The starting design is a nanobody that finds no reliably predicted position on its target, the sulfurtransferase TusD homolog from Pseudomonas aeruginosa. All structures and binding outcomes here are computational estimates, and none has been measured.

Target sequence: MKFAIALFDPPHSPAARRALRFSEAALAGGHEIVRLFFYQDGVHSASANVVSGQDEFDLPAAWRELVERNGLDAVVCIAAALRRGVLNAEEAERYGRPGANLGAPWELSGLGQLHEAAQSADRLVCFGGDR

Starting nanobody: QVQLQESGGGLVQAGGSLRLSCAASGRTFSLFFMGWYRQAPGKEREFVATIDSEGDTYYADSVKGRFTISRDNAKNTVYLQMNSLKPEDTAVYYCAAPREPALFLSFLSGKGLAYWGQGTQVTVSS

The two are predicted to dock like this:
């Protein structure tokens, strides 16, 4: 089965943990993840600047490892990211900001990538939501 | 009690422009995805454009580059600026919103859209 995964909630949230667990289980079960899409507050899960406490599960690191190990197509919504101060090197330079906090394997792109994933996947599974 | 009311439709020559408005009442929609569908005679209702609570937009391929969706949350209103109109754009245009603020899939699938306007006719003559 082909899945698209969308995460709307910030790092260390219950929804973000559920999204990671679902993604791991889907891959372990021989399913495909066609795209991972971080949207709204979910964009923070891709930031290099999120700090996990000594006794916390390091969810941002776990996402990065999952994406890199499995070669996942991992997209962060560009409008949501910029609004929240999540920038790659190109955007940090473009807007004259002190530094980037987003890099490989994450790609900045728009809602068209979520739409394409929803059309090509057998299921789109959403974790968290807009309030 | 919740109402979406479209306006701005009419007859226009090919290559012309129109601006549609969708005024919402009975509820604040600032946190909602909102957007436009259209239906030509004898055809299924099709997606045109959507805008999220933060101003991020998505367009059907057939209108991309010619149509622009925008919103004014102070007026609880969504707009569709339609430029370079073609006869194929002739349809009744409907404003729509999902039942819940975060239901992005509702606009992609057309299912679960709880609020619809009455529609406004756009006719593009050749």
């Amino acid at each position: 089965m082909k899945f698209a995964i969308a995460l709307f909630d910030p790092p260390h949230s219950p929804a973000a943990r559920r999204a990671l667990r679902f993604s791991e289980a889907a891959l372990a079960g021989g399913h495909e993840i066609v795209r991972l899409f971080f949207y709204q507050d979910g964009v923070h899960s891709a930031s290099a600047n999120v700090v996990s406490g000594q006794d916390e599960f390091d969810l941002p690191a776990a996402w990065r490892e999952l994406v890199e190990r499995n070669g996942l197509d991992a997209v962060v919504c560009i409008a949501a990211a910029l609004r929240r101060g999540v920038l790659n090197a190109e955007e940090a330079e473009r807007y004259g900001r002190p530094g980037a906090n987003l890099g490989a394997p994450w790609e900045l792109s728009g809602l068209g990538q979520l739409h394409e994933a929803a059309q090509s996947a057998d299921r789109l599974v959403c974790f968290g939501g807009d309030r | 009690q919740v109402q979406l009311q479209e306006s701005g439709g009419g007859l226009v020559q090919a290559g012309g422009s129109l601006r549609l408005s969708c005024a919402a009442s009975g509820r604040t929609f600032s946190l909602f995805f909102m957007g436009w569908y259209r239906q030509a005679p004898g055809k299924e209702r099709e997606f045109v454009a959507t805008i999220d609570s933060e101003g991020d937009t998505y367009y059907a391929d057939s209108v991309k580059g010619r149509f622009t969706i925008s919103r004014d949350n102070a007026k609880n209103t969504v707009y569709l600026q339609m430029n370079s109109l073609k006869p194929e754009d002739t349809a009744v245009y409907y404003c729509a919103a999902p039942r819940e603020p975060a239901l992005f899939l509702s606009f992609l699938s057309g299912k679960g859209l709880a609020y619809w306007g009455q529609g406004t006719q756009v006719t593009v003559s050749s």

Residues are numbered sequentially along each chain, not by an antibody scheme. Every replacement is in the binder, whose binding loops are CDR1, CDR2 and CDR3. Each candidate is made from, and compared with, the best design so far, called the parent.

Q: What follows from changing Y to F at position 58 in CDR2, together with P to L at position 101 and L to H at position 105 in CDR3?

A: Predicted binding is slightly stronger, and this candidate becomes the parent. The binder now has a defined placement: its F58 rests against target L111, G112 and H115, its L101 against target F8, and its H105 against target A118 and L124. Covering these largely nonpolar surfaces plausibly helps, but no single replacement can take the credit.

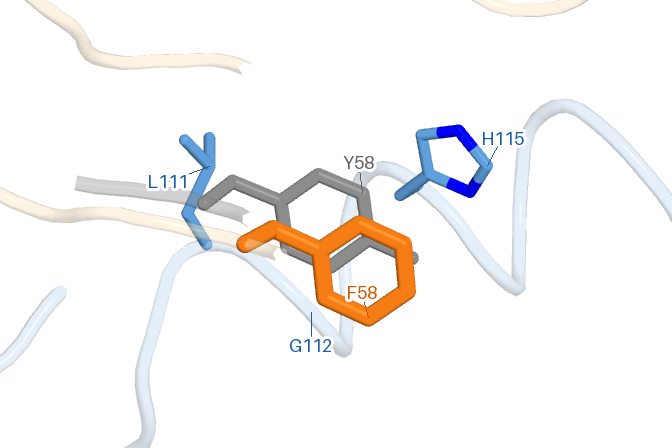
Y to F at position 58, with the old side chain in gray, the new one in orange, and target L111, G112 and H115 in blue. In every panel, a dashed line is a polar contact in that particular model; the description keeps to bonds found in a majority of the models.

Q: How does S to R at position 109, in CDR3, fare?

A: It scores far above the parent and is carried forward. Serine only grazes target Q119, whereas the long arginine donates hydrogen bonds to the backbone of target A118 and A121. Reaching this helix end may anchor the loop. Other contacts shift too, with binder E54 and D56 settling against target R83 and A79, so the gain need not be purely local.

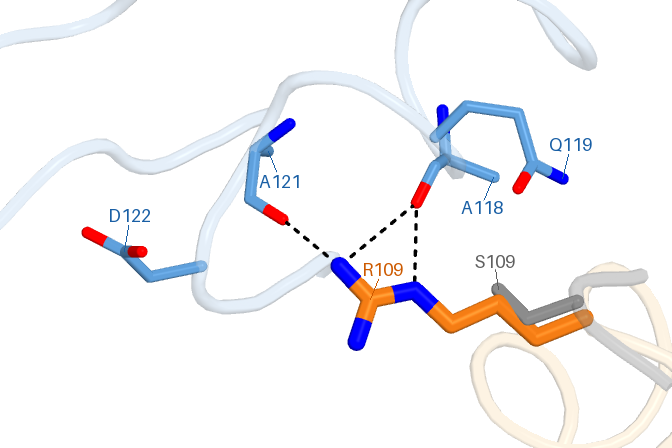
S to R at position 109, beside target A118, Q119, A121 and D122.

Q: What does A to S at position 102, in CDR3, do?

A: It is predicted to be neutral, and the parent stays. Neither side chain keeps steady contact with the target, so the added hydroxyl has no evident partner there.

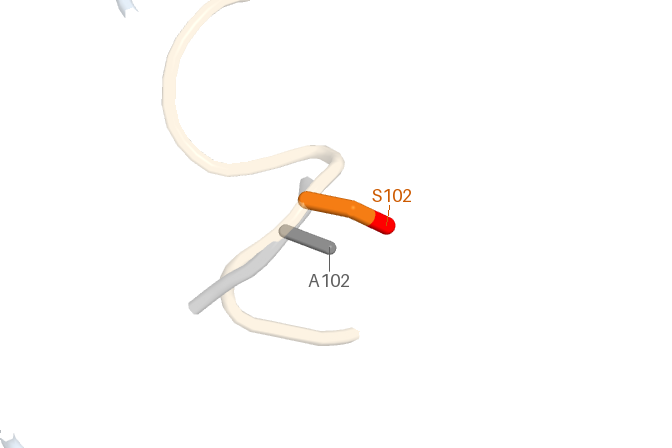
A to S at position 102, with no target residue near enough to draw.

Q: How does H to W at position 105, in CDR3, compare with the parent?

A: Predicted binding is far weaker, so histidine stays. Histidine lies against target A118, R123 and L124 and hydrogen bonds to the backbone of A118 and L124. Tryptophan spreads farther, onto target A117 and A121, but makes neither bond. Extra surface apparently cannot make up for a precise polar fit.

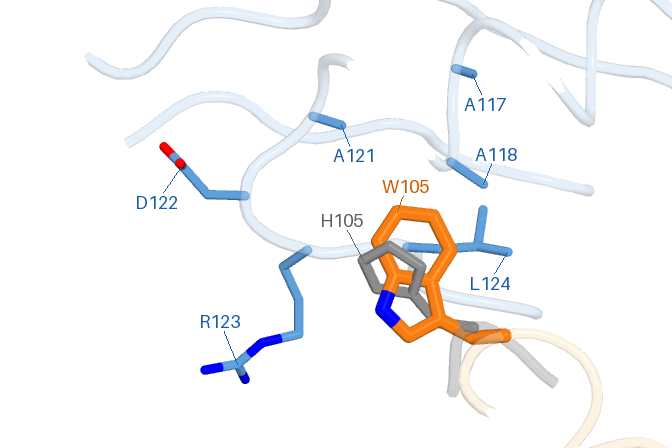
H to W at position 105, among target A117, A118, A121, R123 and L124.

Q: What is the effect of L to W at position 101, in CDR3?

A: The candidate probably scores below the parent and is set aside. Leucine touches target F8 and C126; tryptophan keeps F8 but trades C126 for G129 and R131. Binder F104 also loses target F8, and binder R27 approaches the similarly charged target R131. The bulky ring may disturb the surrounding fit.

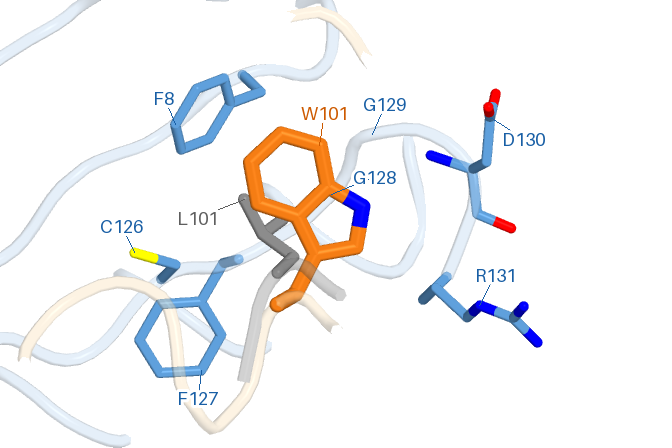
L to W at position 101, near target F8 and the stretch from C126 to R131.

Q: Where does S to D at position 53, in CDR2, leave the design?

A: It is predicted to be beneficial and joins the parent. Serine has no lasting target contact, while the negative aspartate forms a salt bridge with target R131. Binder D52 also gains a hydrogen bond to target Q40, and binder F33 meets target Y39. Charge pairing and the improved neighboring fit may both contribute.

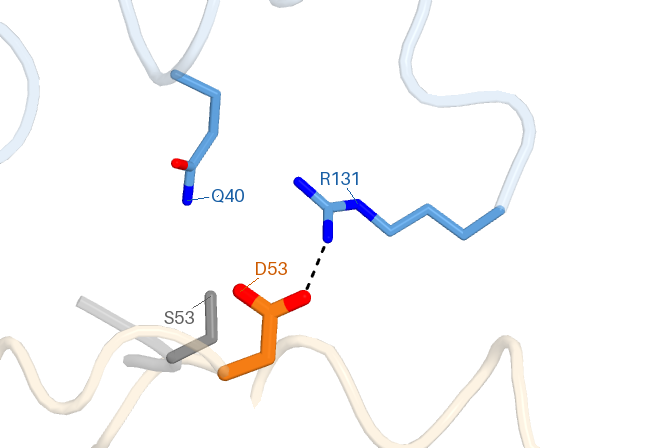
S to D at position 53, with target Q40 and R131.

Q: What happens with L to A at position 103, in CDR3?

A: Predicted binding is essentially unchanged, and leucine is retained. Neither residue steadily engages the target, which likely explains the tolerance. Binder D53 exchanges its bridge to target R131 for a hydrogen bond to target Q40, suggesting that this polar region has alternative arrangements.

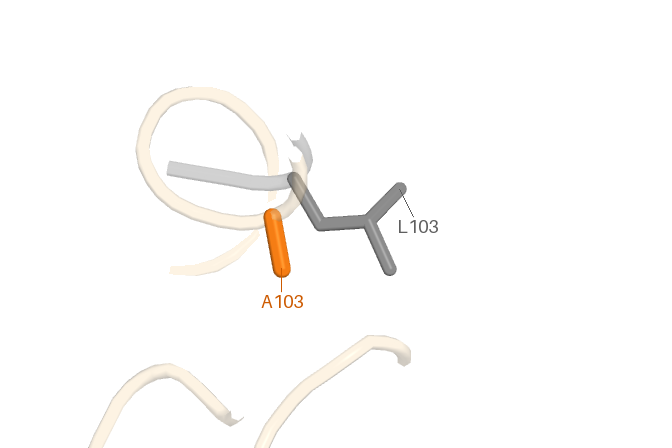
L to A at position 103, with no target residue within drawing range.

Q: How does F to T at position 58, in CDR2, turn out?

A: It scores below the parent and is dropped. The phenyl ring covers target L111, G112 and H115, but the short threonine reaches only G112. This helix face seems to favor a broad side chain, which can lie close where glycine leaves room.

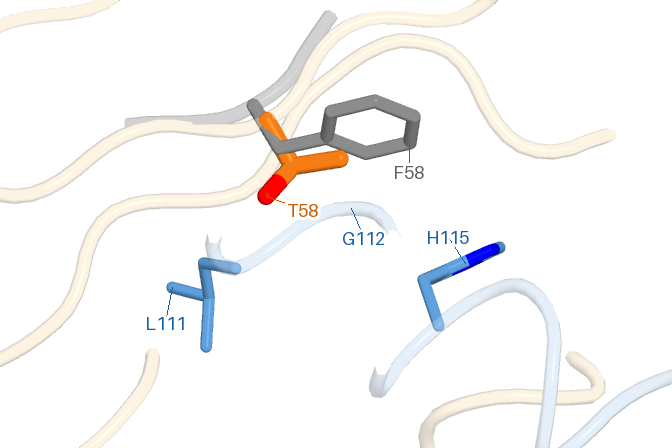
F to T at position 58, facing target L111, G112 and H115.

Q: What comes of combining F to K at position 32, T to S at position 57 and F to L at position 104, one in each loop?

A: The candidate scores level with the parent, which stays. Binder K32 keeps the phenylalanine's contact with target F8, adds G129 and hydrogen bonds to Q40. Position 57 only brushes target L111 with either residue. At 104, leucine keeps target C126 but trades F8 and L114 for L124. These exchanges may each be harmless or may offset one another.

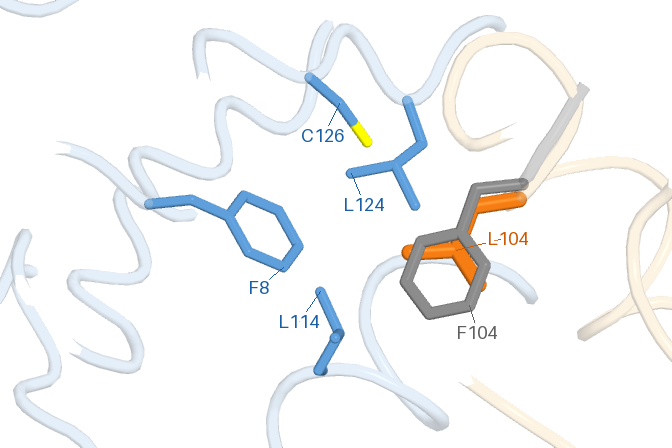
F to L at position 104, with target F8, L114, L124 and C126.

Q: What about D to Y at position 53 and E to Y at position 54 in CDR2, plus F to V at position 104 in CDR3?

A: The combination is predicted to be strongly deleterious and is discarded. In the parent, D53 pairs with target R131, E54 pairs with target R83 and R84, and F104 covers target F8, L114 and C126. The candidate cannot be placed with confidence. Removing both acids while shrinking a hydrophobic side chain could explain this, though their shares cannot be separated.

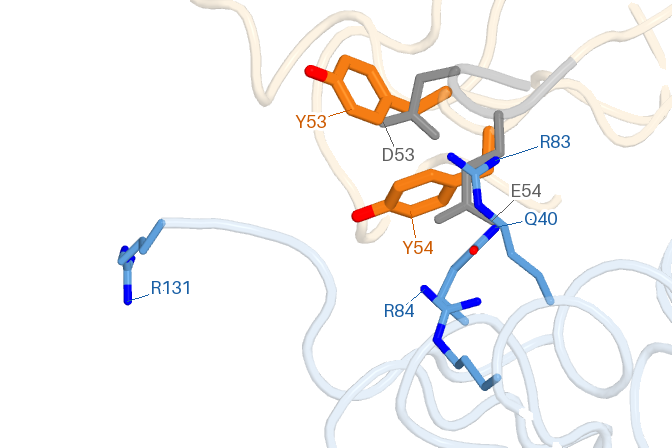
E to Y at position 54 and D to Y at position 53, with target Q40, R83, R84 and R131.

Q: How does a candidate fare with F to N at position 58, L to V at position 101 and F to Y at position 104?

A: Its predicted binding is weaker, so the parent stands. Binder N58 hydrogen bonds to target H115 and still meets L111, but loses G112. Binder V101 gives up target F8 and merely skims C126 and the loop beyond it. Binder Y104 keeps target F8 and C126 but not L114. Thinner nonpolar coverage is a plausible cause, with no single replacement isolated.

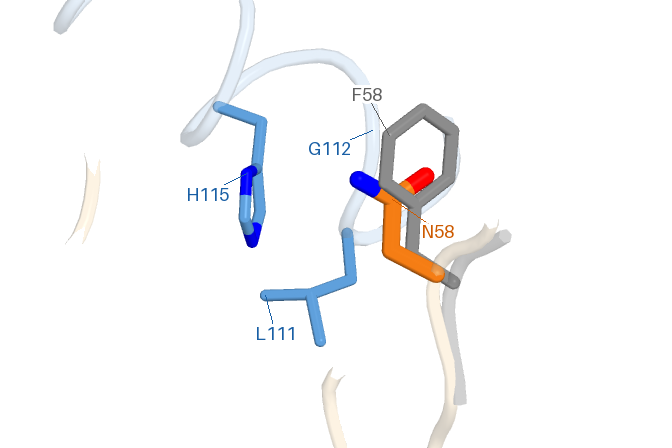
F to N at position 58, beside target L111, G112 and H115.

Q: What is predicted for H to L at position 105?

A: It scores far below the parent and is rejected. Leucine finds nonpolar contacts with target L114, L124 and C126, but its side chain cannot make histidine's hydrogen bonds to the backbone of target A118 and L124. Tryptophan also loses those bonds, which supports the inference that they matter more here than hydrophobicity.

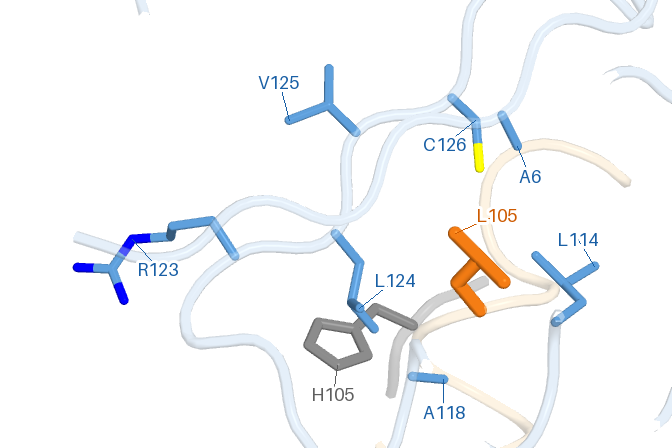
H to L at position 105, among target L114, A118, R123, L124 and C126.

Q: What does F to L at position 104 do on its own?

A: It is predicted to be neutral, and phenylalanine remains. Leucine again leaves target F8 and L114 for L124 while holding C126. This nonpolar patch appears to accept an aliphatic side chain about as readily as an aromatic one.

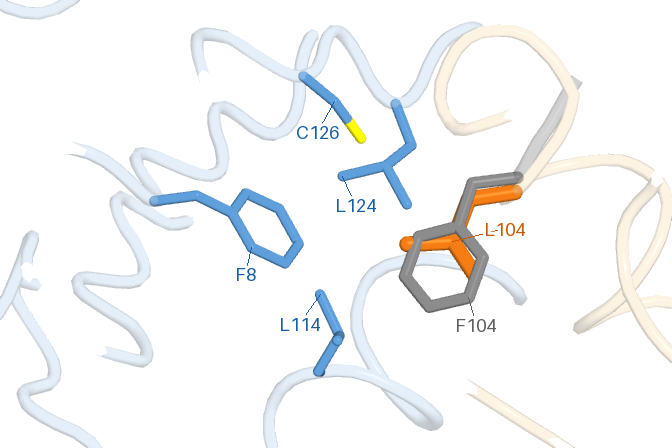
F to L at position 104, near target F8, L114, L124 and C126.

Q: How does the design respond to L to K at position 101?

A: Predicted binding holds about steady, and the parent is kept. Lysine loses target F8 but lies along C126 and G128, hydrogen bonds to the G128 backbone and forms a salt bridge with target D130. Its hydrocarbon stem and charged tip may together repay the lost nonpolar contact.

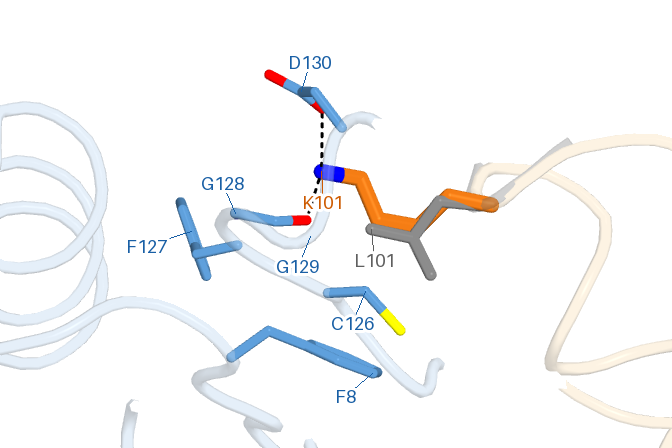
L to K at position 101, with target F8, C126, G128 and D130.

Q: What results from E to H at position 54, H to L at position 105 and R to T at position 109 together?

A: Predicted binding is far weaker, and none is adopted. The binder no longer has a dependable placement. The replacements remove the acid that pairs with target R83 and R84, along with the side chains that bond to the target backbone at A118, A121 and L124. Leucine at 105 is already very costly alone and could account for much of the decline.

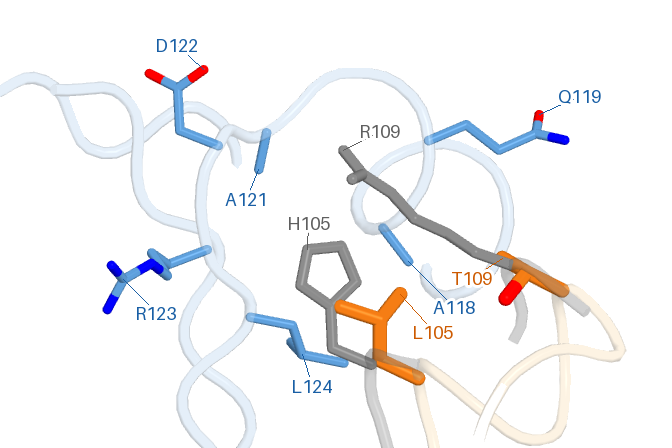
H to L at position 105 and R to T at position 109, near target A118, Q119, A121 and L124.

Q: What is the outcome of E to Q at position 54, in CDR2?

A: It is predicted to be deleterious, so glutamate stays. Glutamine is nearly the same size and still leans on target R83, but the salt bridges to R83 and R84 disappear. That points to the value of negative charge at this position, even though binder D56 picks up a bridge to R83. Binder D56 and F58 also lose contact with target L111, which may add to the cost.

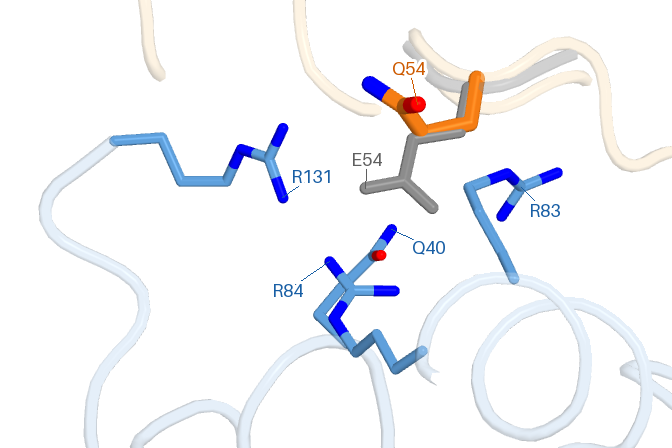
E to Q at position 54, with target Q40, R83, R84 and R131.

Q: How does L to M at position 101 compare?

A: It scores about the same as the parent and is not taken up. Methionine touches target F8 and C126 just as leucine does, consistent with their similar size and nonpolar character.

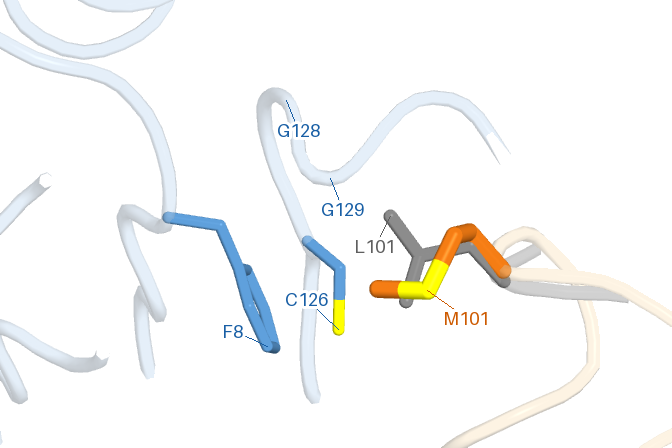
L to M at position 101, beside target F8, C126, G128 and G129.

Q: What does R to T at position 109 do by itself?

A: Predicted binding hardly changes, and arginine is retained. Threonine gives up the hydrogen bonds to the backbone of target A118 and A121 and instead rests against A118, while binder L108 gains contact with target H115. Arginine's large predicted advantage over serine therefore need not depend on its charge or those bonds. Engaging target A118, which serine does not do, may be what counts, although the two comparisons use different parents.

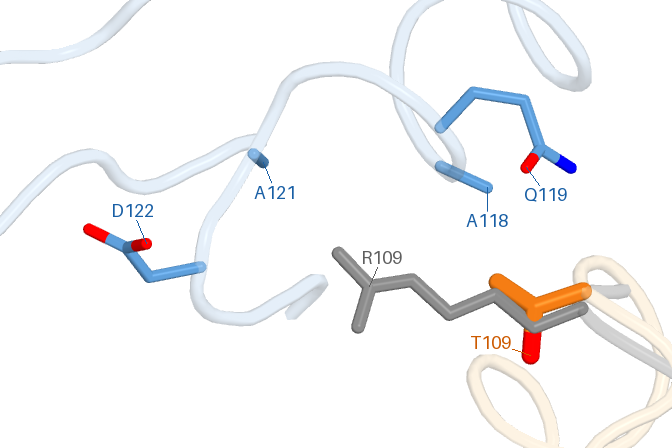
R to T at position 109, with target A118, Q119, A121 and D122.

The best design overall carries S to D at position 53, Y to F at position 58, P to L at position 101, L to H at position 105 and S to R at position 109. It scores far above the starting design, and its interface is predicted with confidence.

Final sequence: QVQLQESGGGLVQAGGSLRLSCAASGRTFSLFFMGWYRQAPGKEREFVATIDDEGDTFYADSVKGRFTISRDNAKNTVYLQMNSLKPEDTAVYYCAAPRELALFHSFLRGKGLAYWGQGTQVTVSS

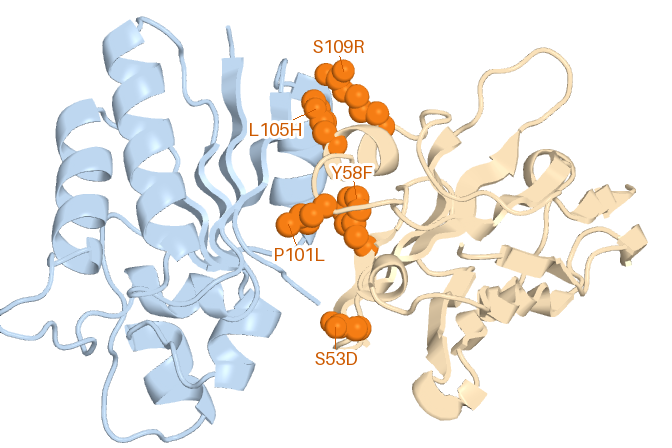
The whole final complex, with the target in pale blue, the binder in pale orange and the side chains that differ from the start as orange spheres.

Against this target, the predictions favor a CDR3 that combines backbone hydrogen bonding with nonpolar contact. The clearest preference is histidine at binder position 105, bonded to target A118 and L124. At 109, arginine or threonine can engage target A118. Phenylalanine or leucine at 104 suits the patch around target C126, while leucine, methionine and lysine serve about equally at 101.

In CDR2, the predictions favor acids facing the target's arginines, with glutamate at 54 for R83 and R84 and aspartate at 53 near R131, plus phenylalanine at 58 across target L111, G112 and H115. Positions 102 and 103 in CDR3 make no steady contact and tolerate the replacements tried. The predictions argue against tryptophan or leucine at 105, serine at 109, removing the charge at 54, a small side chain at 58 and, less certainly, the bulk of tryptophan at 101.